# Designing a minibinder against a GCN5 N-acetyltransferase

The target is a GCN5 N-acetyltransferase from Youngiibacter, possibly a single domain of it: MDGYRIVNEPDEGKFFVVTESGERLGEMEYILKDGLITVLHTNLEPVLQGTGMGQKLVDNVADFARDNNFKVNASCFYARKVLAKHADRYADILGPEVEATL

The starting binder has 76 residues: DLEREFERVVRAFARYLRRRDGRLPEGEARRRARRRARAIVEEFGAEEVFEQVRENPEQFAFDTLYSLREDIEASQ

This is the structural model for those sequences.
Amino acid sequence: MDGYRIVNEPDEGKFFVVTESGERLGEMEYILKDGLITVLHTNLEPVLQGTGMGQKLVDNVADFARDNNFKVNASCFYARKVLAKHADRYADILGPEVEATL
Amino acid sequence: DLEREFERVVRAFARYLRRRDGRLPEGEARRRARRRARAIVEEFGAEEVFEQVRENPEQFAFDTLYSLREDIEASQ
Repeated sequence: MDGYRIVNEPDEGKFFVVTESGERLGEMEYILKDGLITVLHTNLEPVLQGTGMGQKLVDNVADFARDNNFKVNASCFYARKVLAKHADRYADILGPEVEATL
Repeated sequence: DLEREFERVVRAFARYLRRRDGRLPEGEARRRARRRARAIVEEFGAEEVFEQVRENPEQFAFDTLYSLREDIEASQ
């Protein structure tokens, strides 16, 4: 179902997956310090299973980094593996700790 | 002992599933958890998955259970 949007709430340090009705069904928590975004957690409600929304969250974090000349690290296993597995897609914004795992 | 390590992943996922849905029967939780554990091991490799589960099973389940394409059925 393509009725989801991803919204960045920098004051909370989170990206949210939001339905057309405004319900939050997923999130990716991050911190930003000195131009470096570190993704801490990713959590989706069960209804989002199999939708590819976790990948879309990583893409949104990458675009946020691109727009602001930030880099992206991840302590969250999911985000770290996605960034590393598709490093050619994210090469311009990989943080040093993700680059080191390549 | 690969079977023991795999069962640790299953246990972590099953516990998380039941925490999220207290009405989910244990047998169903373990069946779903096993499918997801198999999927994540296939996707990211057994060694890395087992290491993460050994270090912090609850955090691993929280971050991965519904974020991965576990239970991936071709949607096309």

The target's site spans a strand (Leu40 to Leu44), the stretch from Glu45 to Gln55, and a helix bearing Phe77, Tyr78, Arg80, Lys81 and Lys85. Nothing here is measured in a laboratory: every structure and outcome is a computed prediction. Each mutant is made from, and compared with, the template, our best binder so far.

## R20M/F44Y

Arg20 is in the binder's first helix and Phe44 in its second. The starting design has no reliable pose, so neither has known contacts. Does R20M/F44Y retain less predicted affinity than the template?

Yes, it retains less. It too lacks a reliable pose, leaving no contacts to explain the drop.

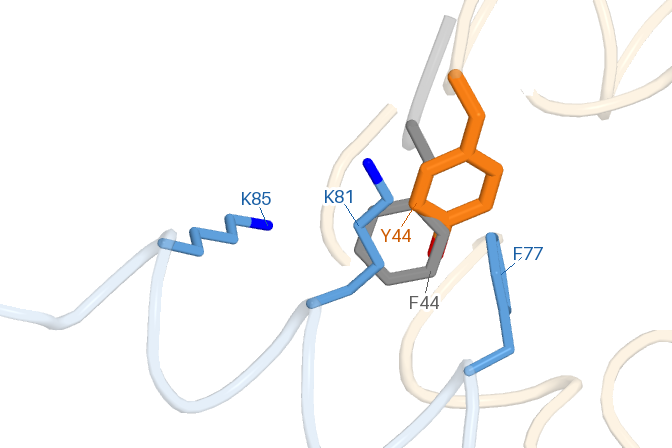
F44Y beside target Phe77, Lys81 and Lys85, with the old side chain gray, the new one orange and target residues blue. In every panel, a dashed line is a polar contact in that particular model; the text goes by what most predictions agree on, which may be fewer bonds.

## R36Y/F62Y

Arg36 sits in the binder's second helix and Phe62 in its fourth, again without known contacts. How would a binder carrying R36Y/F62Y fare?

Likely far better, and it becomes the template. A credible complex appears: Tyr36 rests on target Gln49, while Tyr62 lies against target Asn43 and hydrogen-bonds to it through backbone. Tyrosine's ring and hydroxyl may suit these polar surroundings, but we cannot divide the credit.

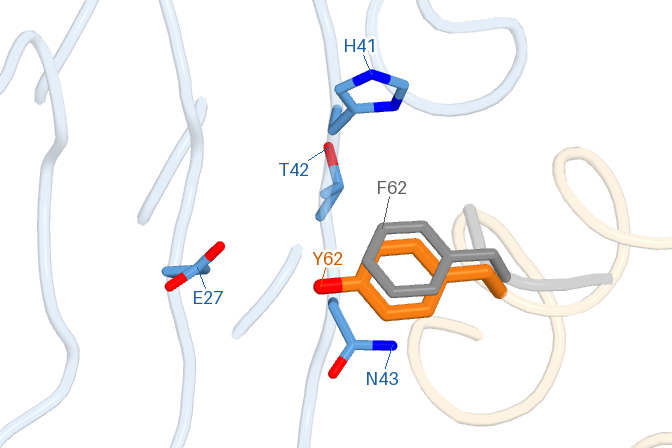
F62Y with target Glu27, His41, Thr42 and Asn43.

## Y16Q/F60A

Tyr16, in the binder's first helix, hydrogen-bonds to target Asn43; Phe60, in the fourth, leans on target Phe77. Is Y16Q/F60A tolerated without loss of predicted affinity?

No, much is lost, along with any reliable pose. Glutamine may fall short of Asn43, and alanine offers Phe77 no ring.

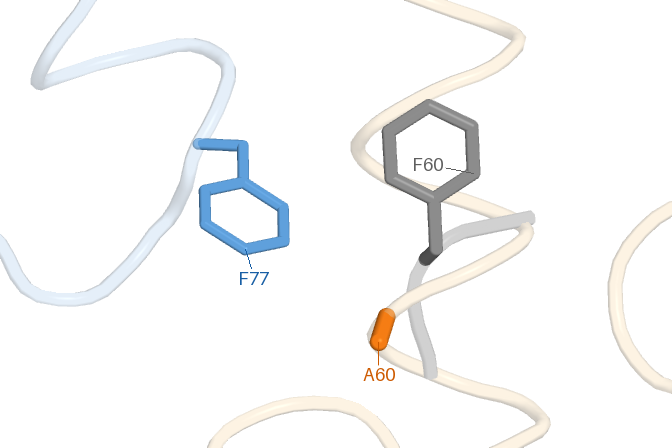
F60A with target Phe77.

## E48Y/Y66F

Glu48, in the binder's third helix, touches target Phe77 and forms a salt bridge with Lys81. The binder's loop residue Tyr66 covers target Leu44, Glu45, Pro46 and Gln49. Is E48Y/Y66F predicted to bind more strongly?

No, far more weakly, with no convincing placement. Losing the charge opposite Lys81 could be responsible, as could losing Tyr66's hydroxyl.

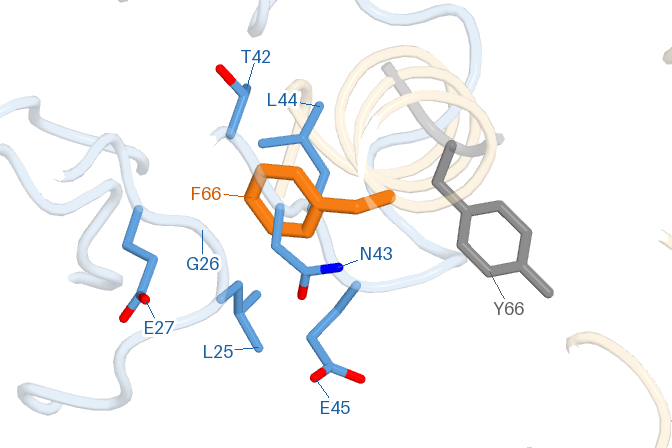
Y66F overlaid on the template's pose, near target Glu27, Asn43, Leu44 and Glu45.

## D63Q

Asp63, in the binder's fourth helix, nestles against target His41 and Cys76, hydrogen-bonding to His41 and the Thr42 backbone. Does D63Q retain less predicted affinity?

Yes, far less, and the pose becomes uncertain. This lone mutation suggests that a short carboxylate fits here in a way that a longer, neutral amide cannot.

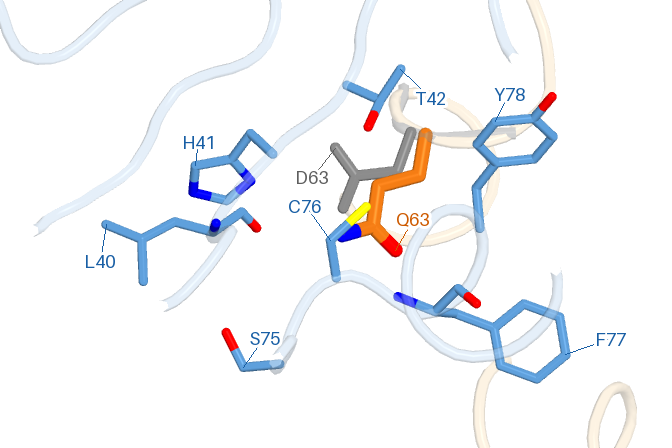
D63Q overlaid on the template's pose, near target His41, Thr42 and Cys76.

## Y62F/Y66L

Binder Tyr62 lies on target Asn43, and binder Tyr66 on the residues just beyond. How would Y62F/Y66L fare?

Likely far worse, with no dependable pose. Both hydroxyls go, and one ring, so the replacements may be too nonpolar or too small.

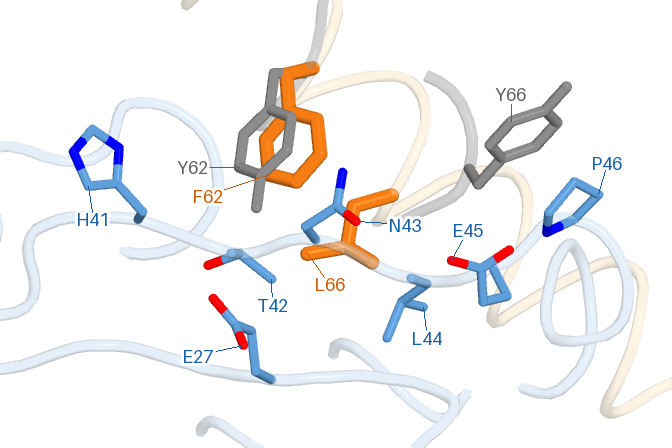
Y62F/Y66L overlaid on the template's pose, near target His41 to Pro46.

## Q59E

Gln59, in the binder's fourth helix, touches target His41. Is Q59E tolerated without loss of predicted affinity?

Yes, affinity even improves, and this becomes the template. Glu59 keeps the contact, while new hydrogen bonds join binder Gln52 to target Arg80 and binder Arg69 to target Gln55. An acid may complement the histidine, though that does not explain the distant gains.

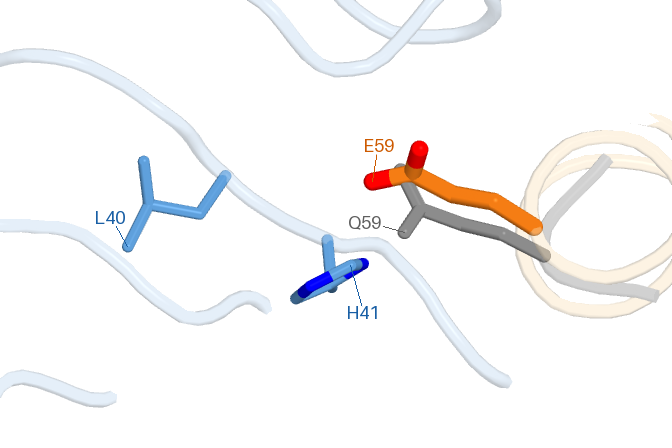
Q59E with target Leu40 and His41.

## Y16H

Binder Tyr16 supplies a hydrogen bond to target Asn43. Is Y16H a stronger binder in the model?

No, it is weaker. His16 finds no lasting partner, and binder Arg69 loses its bond to target Gln55. Histidine, like glutamine, probably lacks tyrosine's reach.

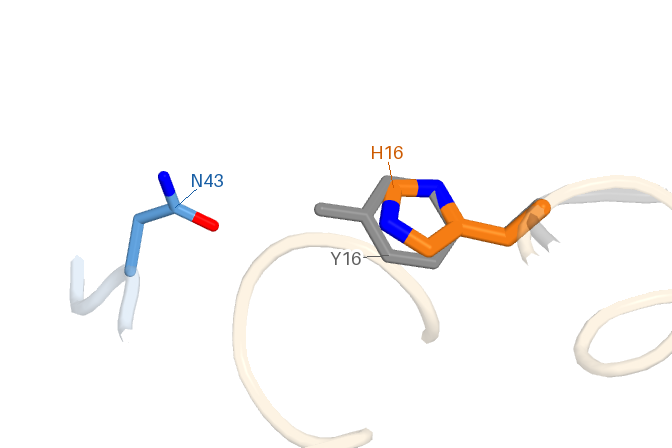
Y16H with target Asn43.

## Y66D

Binder Tyr66 spreads over target Leu44, Glu45, Pro46 and Gln49. Does Y66D retain less predicted affinity?

Yes, far less, and no reliable pose remains. This time position 66 changes alone. Aspartate gives up the broad ring and may be repelled by target Glu45.

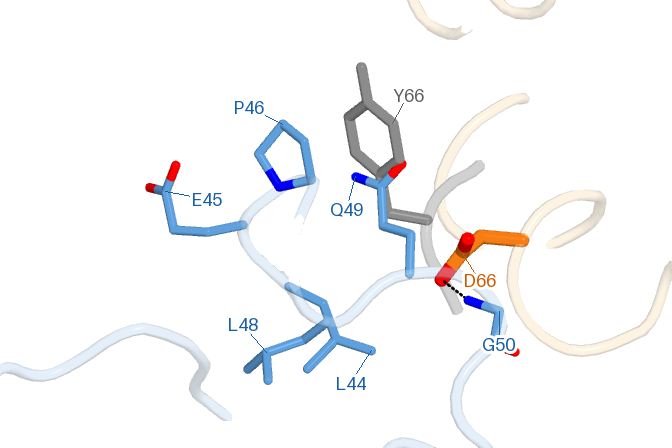
Y66D with target Leu44, Glu45, Pro46 and Gln49.

## E59R/S67N

Binder Glu59 touches target His41, and the binder's loop residue Ser67 touches target Tyr78. How would E59R/S67N fare?

Likely far worse, without a trustworthy pose. Reversing the charge beside His41 is a plausible cause, since an acid helped there, but this pair cannot tell us what Asn67 does.

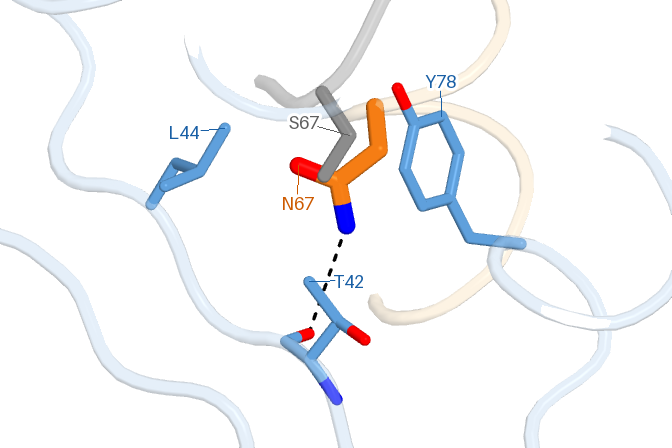
S67N with target Thr42, Leu44 and Tyr78.

## I72E

The binder's loop residue Ile72 rests on target Gln49 and shares a backbone hydrogen bond with it. Is I72E tolerated without loss of predicted affinity?

No, affinity is lost. Glu72 makes no steady contact. Binder Tyr36 gains a hydrogen bond to Gln49, but binder Leu68 and Glu70 lose theirs, and Arg69 releases target Gln55. Isoleucine's nonpolar bulk probably holds this loop in place.

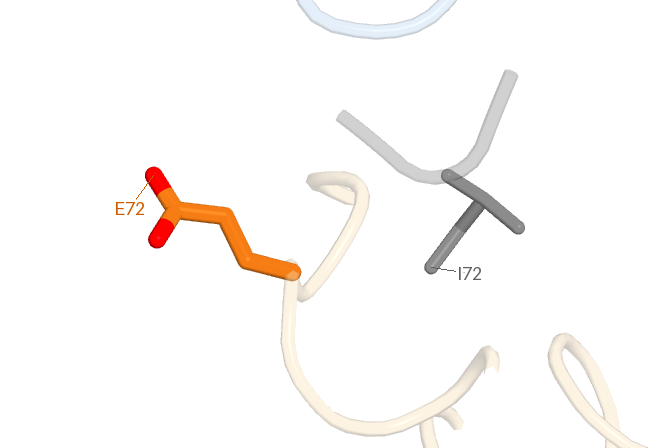
I72E with the template overlaid on the mutant's pose, and no target residue near enough to draw.

## Y62A/E73D

Binder Tyr62 contacts target His41 and Asn43; the binder's loop residue Glu73 has a backbone hydrogen bond with target Gln49. Is Y62A/E73D expected to bind more strongly?

No, more weakly. Ala62 only grazes target Thr42 and Asn43, and Asp73 disengages. Binder Arg20 leaves target Pro46, while Tyr36 and Leu68 lose contacts with target Gln49. Either shortened side chain might loosen the fit.

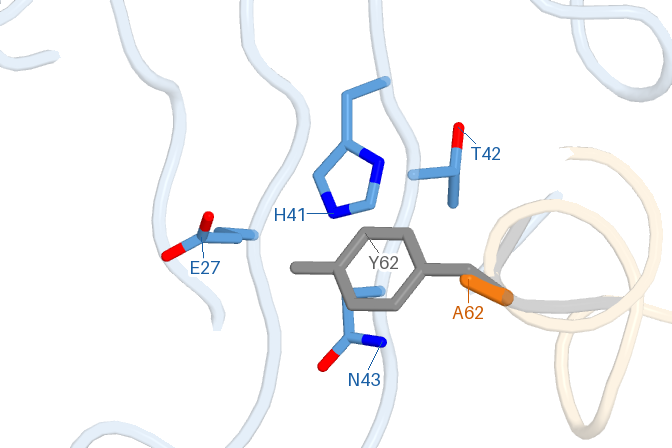
Y62A with target Glu27, His41, Thr42 and Asn43.

## Q52N

Gln52, in the binder's third helix, touches target Phe77 and hydrogen-bonds to Arg80. Does Q52N retain less predicted affinity?

No, about the same, so the template stays. Asn52 keeps both interactions, suggesting that either amide can reach.

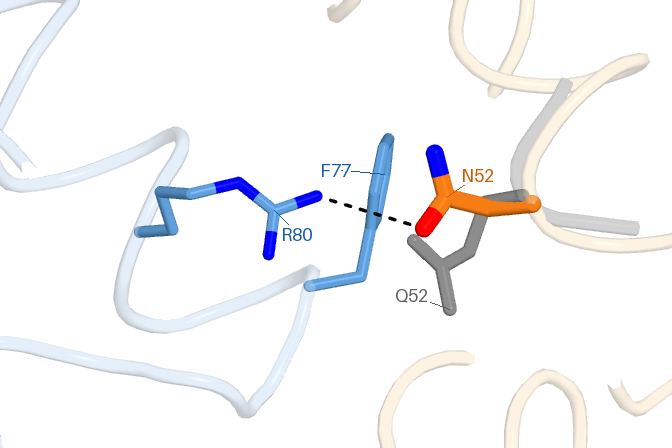
Q52N with target Phe77 and Arg80.

## E43Q/Y66L

Glu43, in the binder's second helix, forms a salt bridge with target Lys85, while binder Tyr66 covers the patch around target Pro46. How would E43Q/Y66L fare?

Likely far worse, with no credible pose. Glutamine cannot form the salt bridge, but every mutant lacking Tyr66 has lost its pose, so the charge's contribution is unresolved.

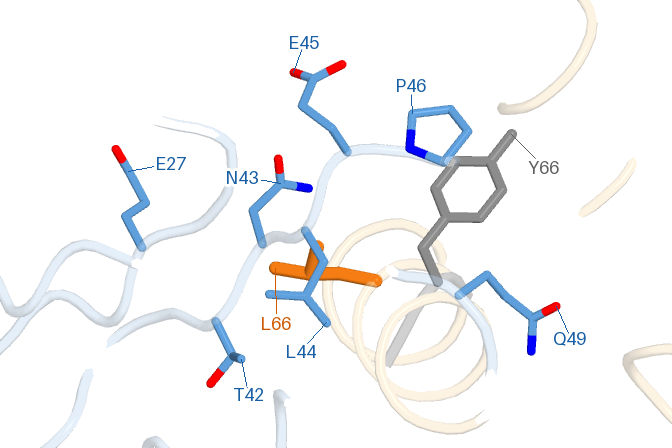
Y66L overlaid on the template's pose, near target Leu44, Glu45, Pro46 and Gln49.

## F60R/I72E

Binder Phe60 meets target Phe77, and binder Ile72 meets target Gln49. Is F60R/I72E tolerated without loss of predicted affinity?

No, the loss is large, and the binder shifts. Arg60 still touches Phe77 and hydrogen-bonds to the target's Leu40 backbone; Glu72 is again detached. Binder Ile40 gains target Phe77 and binder Glu43 pairs with target Lys81, but binder Tyr16 and Arg20 lose target Asn43, Glu45 and Pro46. I72E alone costs less, so arginine probably adds harm despite its new bond.

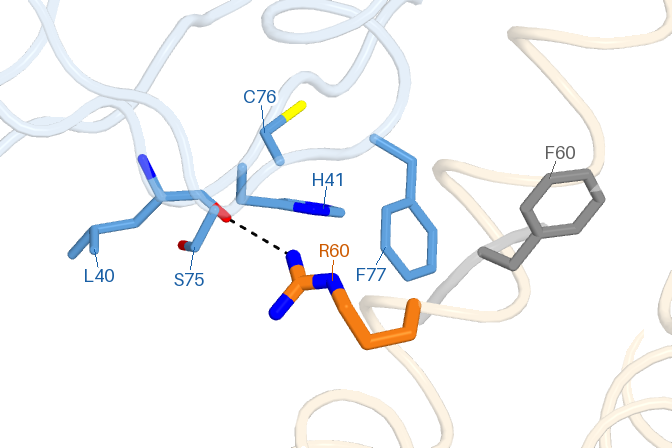
F60R with target Leu40, His41, Cys76 and Phe77.

## F60E/Y62F

Binder Phe60 lies against target Phe77, and binder Tyr62 against target His41 and Asn43. Is F60E/Y62F a stronger binder in the model?

No, it is far weaker and has no reliable pose. A carboxylate is probably a poor partner for Phe77, though Phe62 has also appeared only in designs without a clear pose.

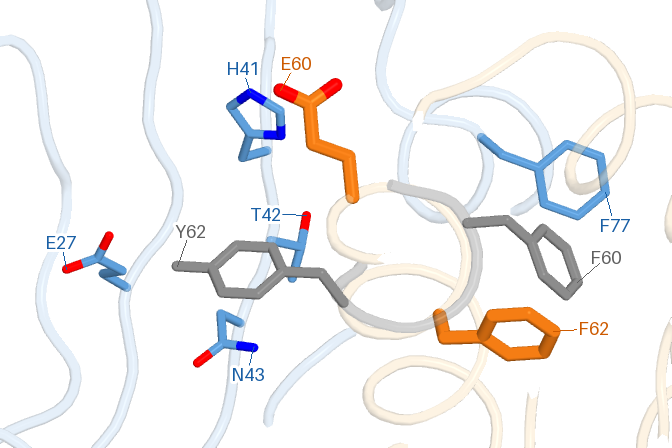
F60E/Y62F overlaid on the template's pose, near target His41, Asn43 and Phe77.

## E48D/S67N

Binder Glu48 touches target Phe77 and pairs with Lys81; binder Ser67 touches target Tyr78. Does E48D/S67N retain less predicted affinity?

No, it holds far more and becomes the template. Asp48 keeps the Phe77 contact and the salt bridge. Asn67 fits against target Leu44 and Tyr78, with backbone hydrogen bonds involving target Thr42 and Tyr78, and binder Phe44 gains one with target Lys81. The shorter acid may allow a closer approach while asparagine bridges strand and helix, though neither is tested alone. The earlier E59R/S67N loss now points toward Arg59.

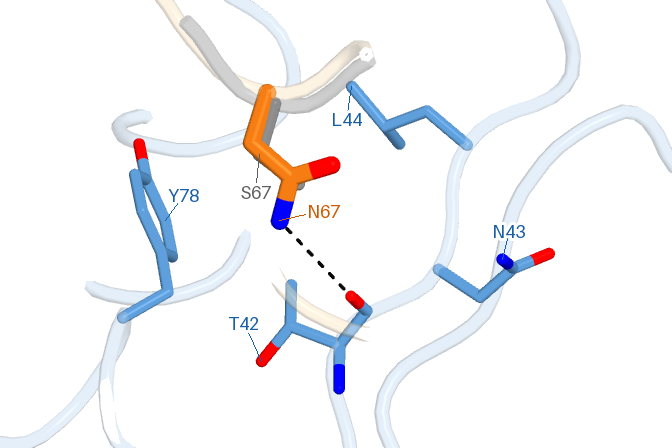
S67N with target Thr42, Asn43, Leu44 and Tyr78.

## What the target asks of a binder

The best design carries R36Y/E48D/Q59E/F62Y/S67N and is predicted to bind far better than the start, with a well-defined interface: DLEREFERVVRAFARYLRRRDGRLPEGEARRRARRYARAIVEEFGAEDVFEQVRENPEEFAYDTLYNLREDIEASQ

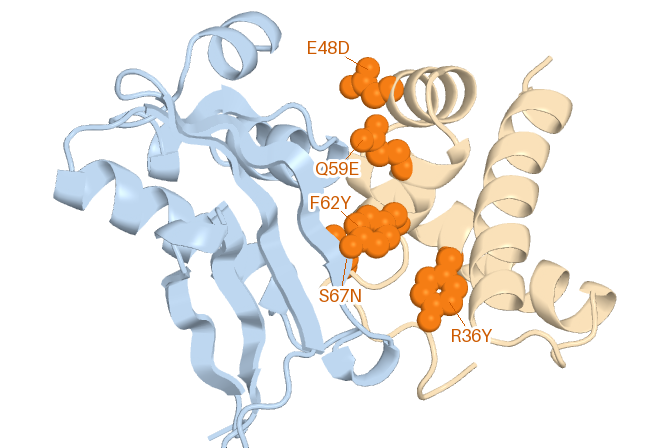
The final complex, with the target pale blue, the binder pale orange and side chains changed from the start as orange spheres.

Along the target's strand, the predictions favor binder Asp63 and Glu59 at His41, and Tyr16 and Tyr62 at Asn43. Beyond it, they favor binder Tyr66 over target Leu44 and Pro46, with Tyr36 and nonpolar Ile72 at target Gln49. Binder Asn67 links that strand to target Tyr78.

On the target's helix, the favored design surrounds Phe77 with binder Phe44, Val49 and Phe60, and meets Lys81 and Lys85 with the acids Asp48 and Glu43. Either amide serves at binder position 52.

The clearest predicted penalties, from single mutations, are for glutamine at binder position 63, histidine at 16, and acids at 66 or 72. Paired mutations also caution against arginine at 59, replacing Phe60 or Tyr62, and neutralizing the acids facing the target's lysines.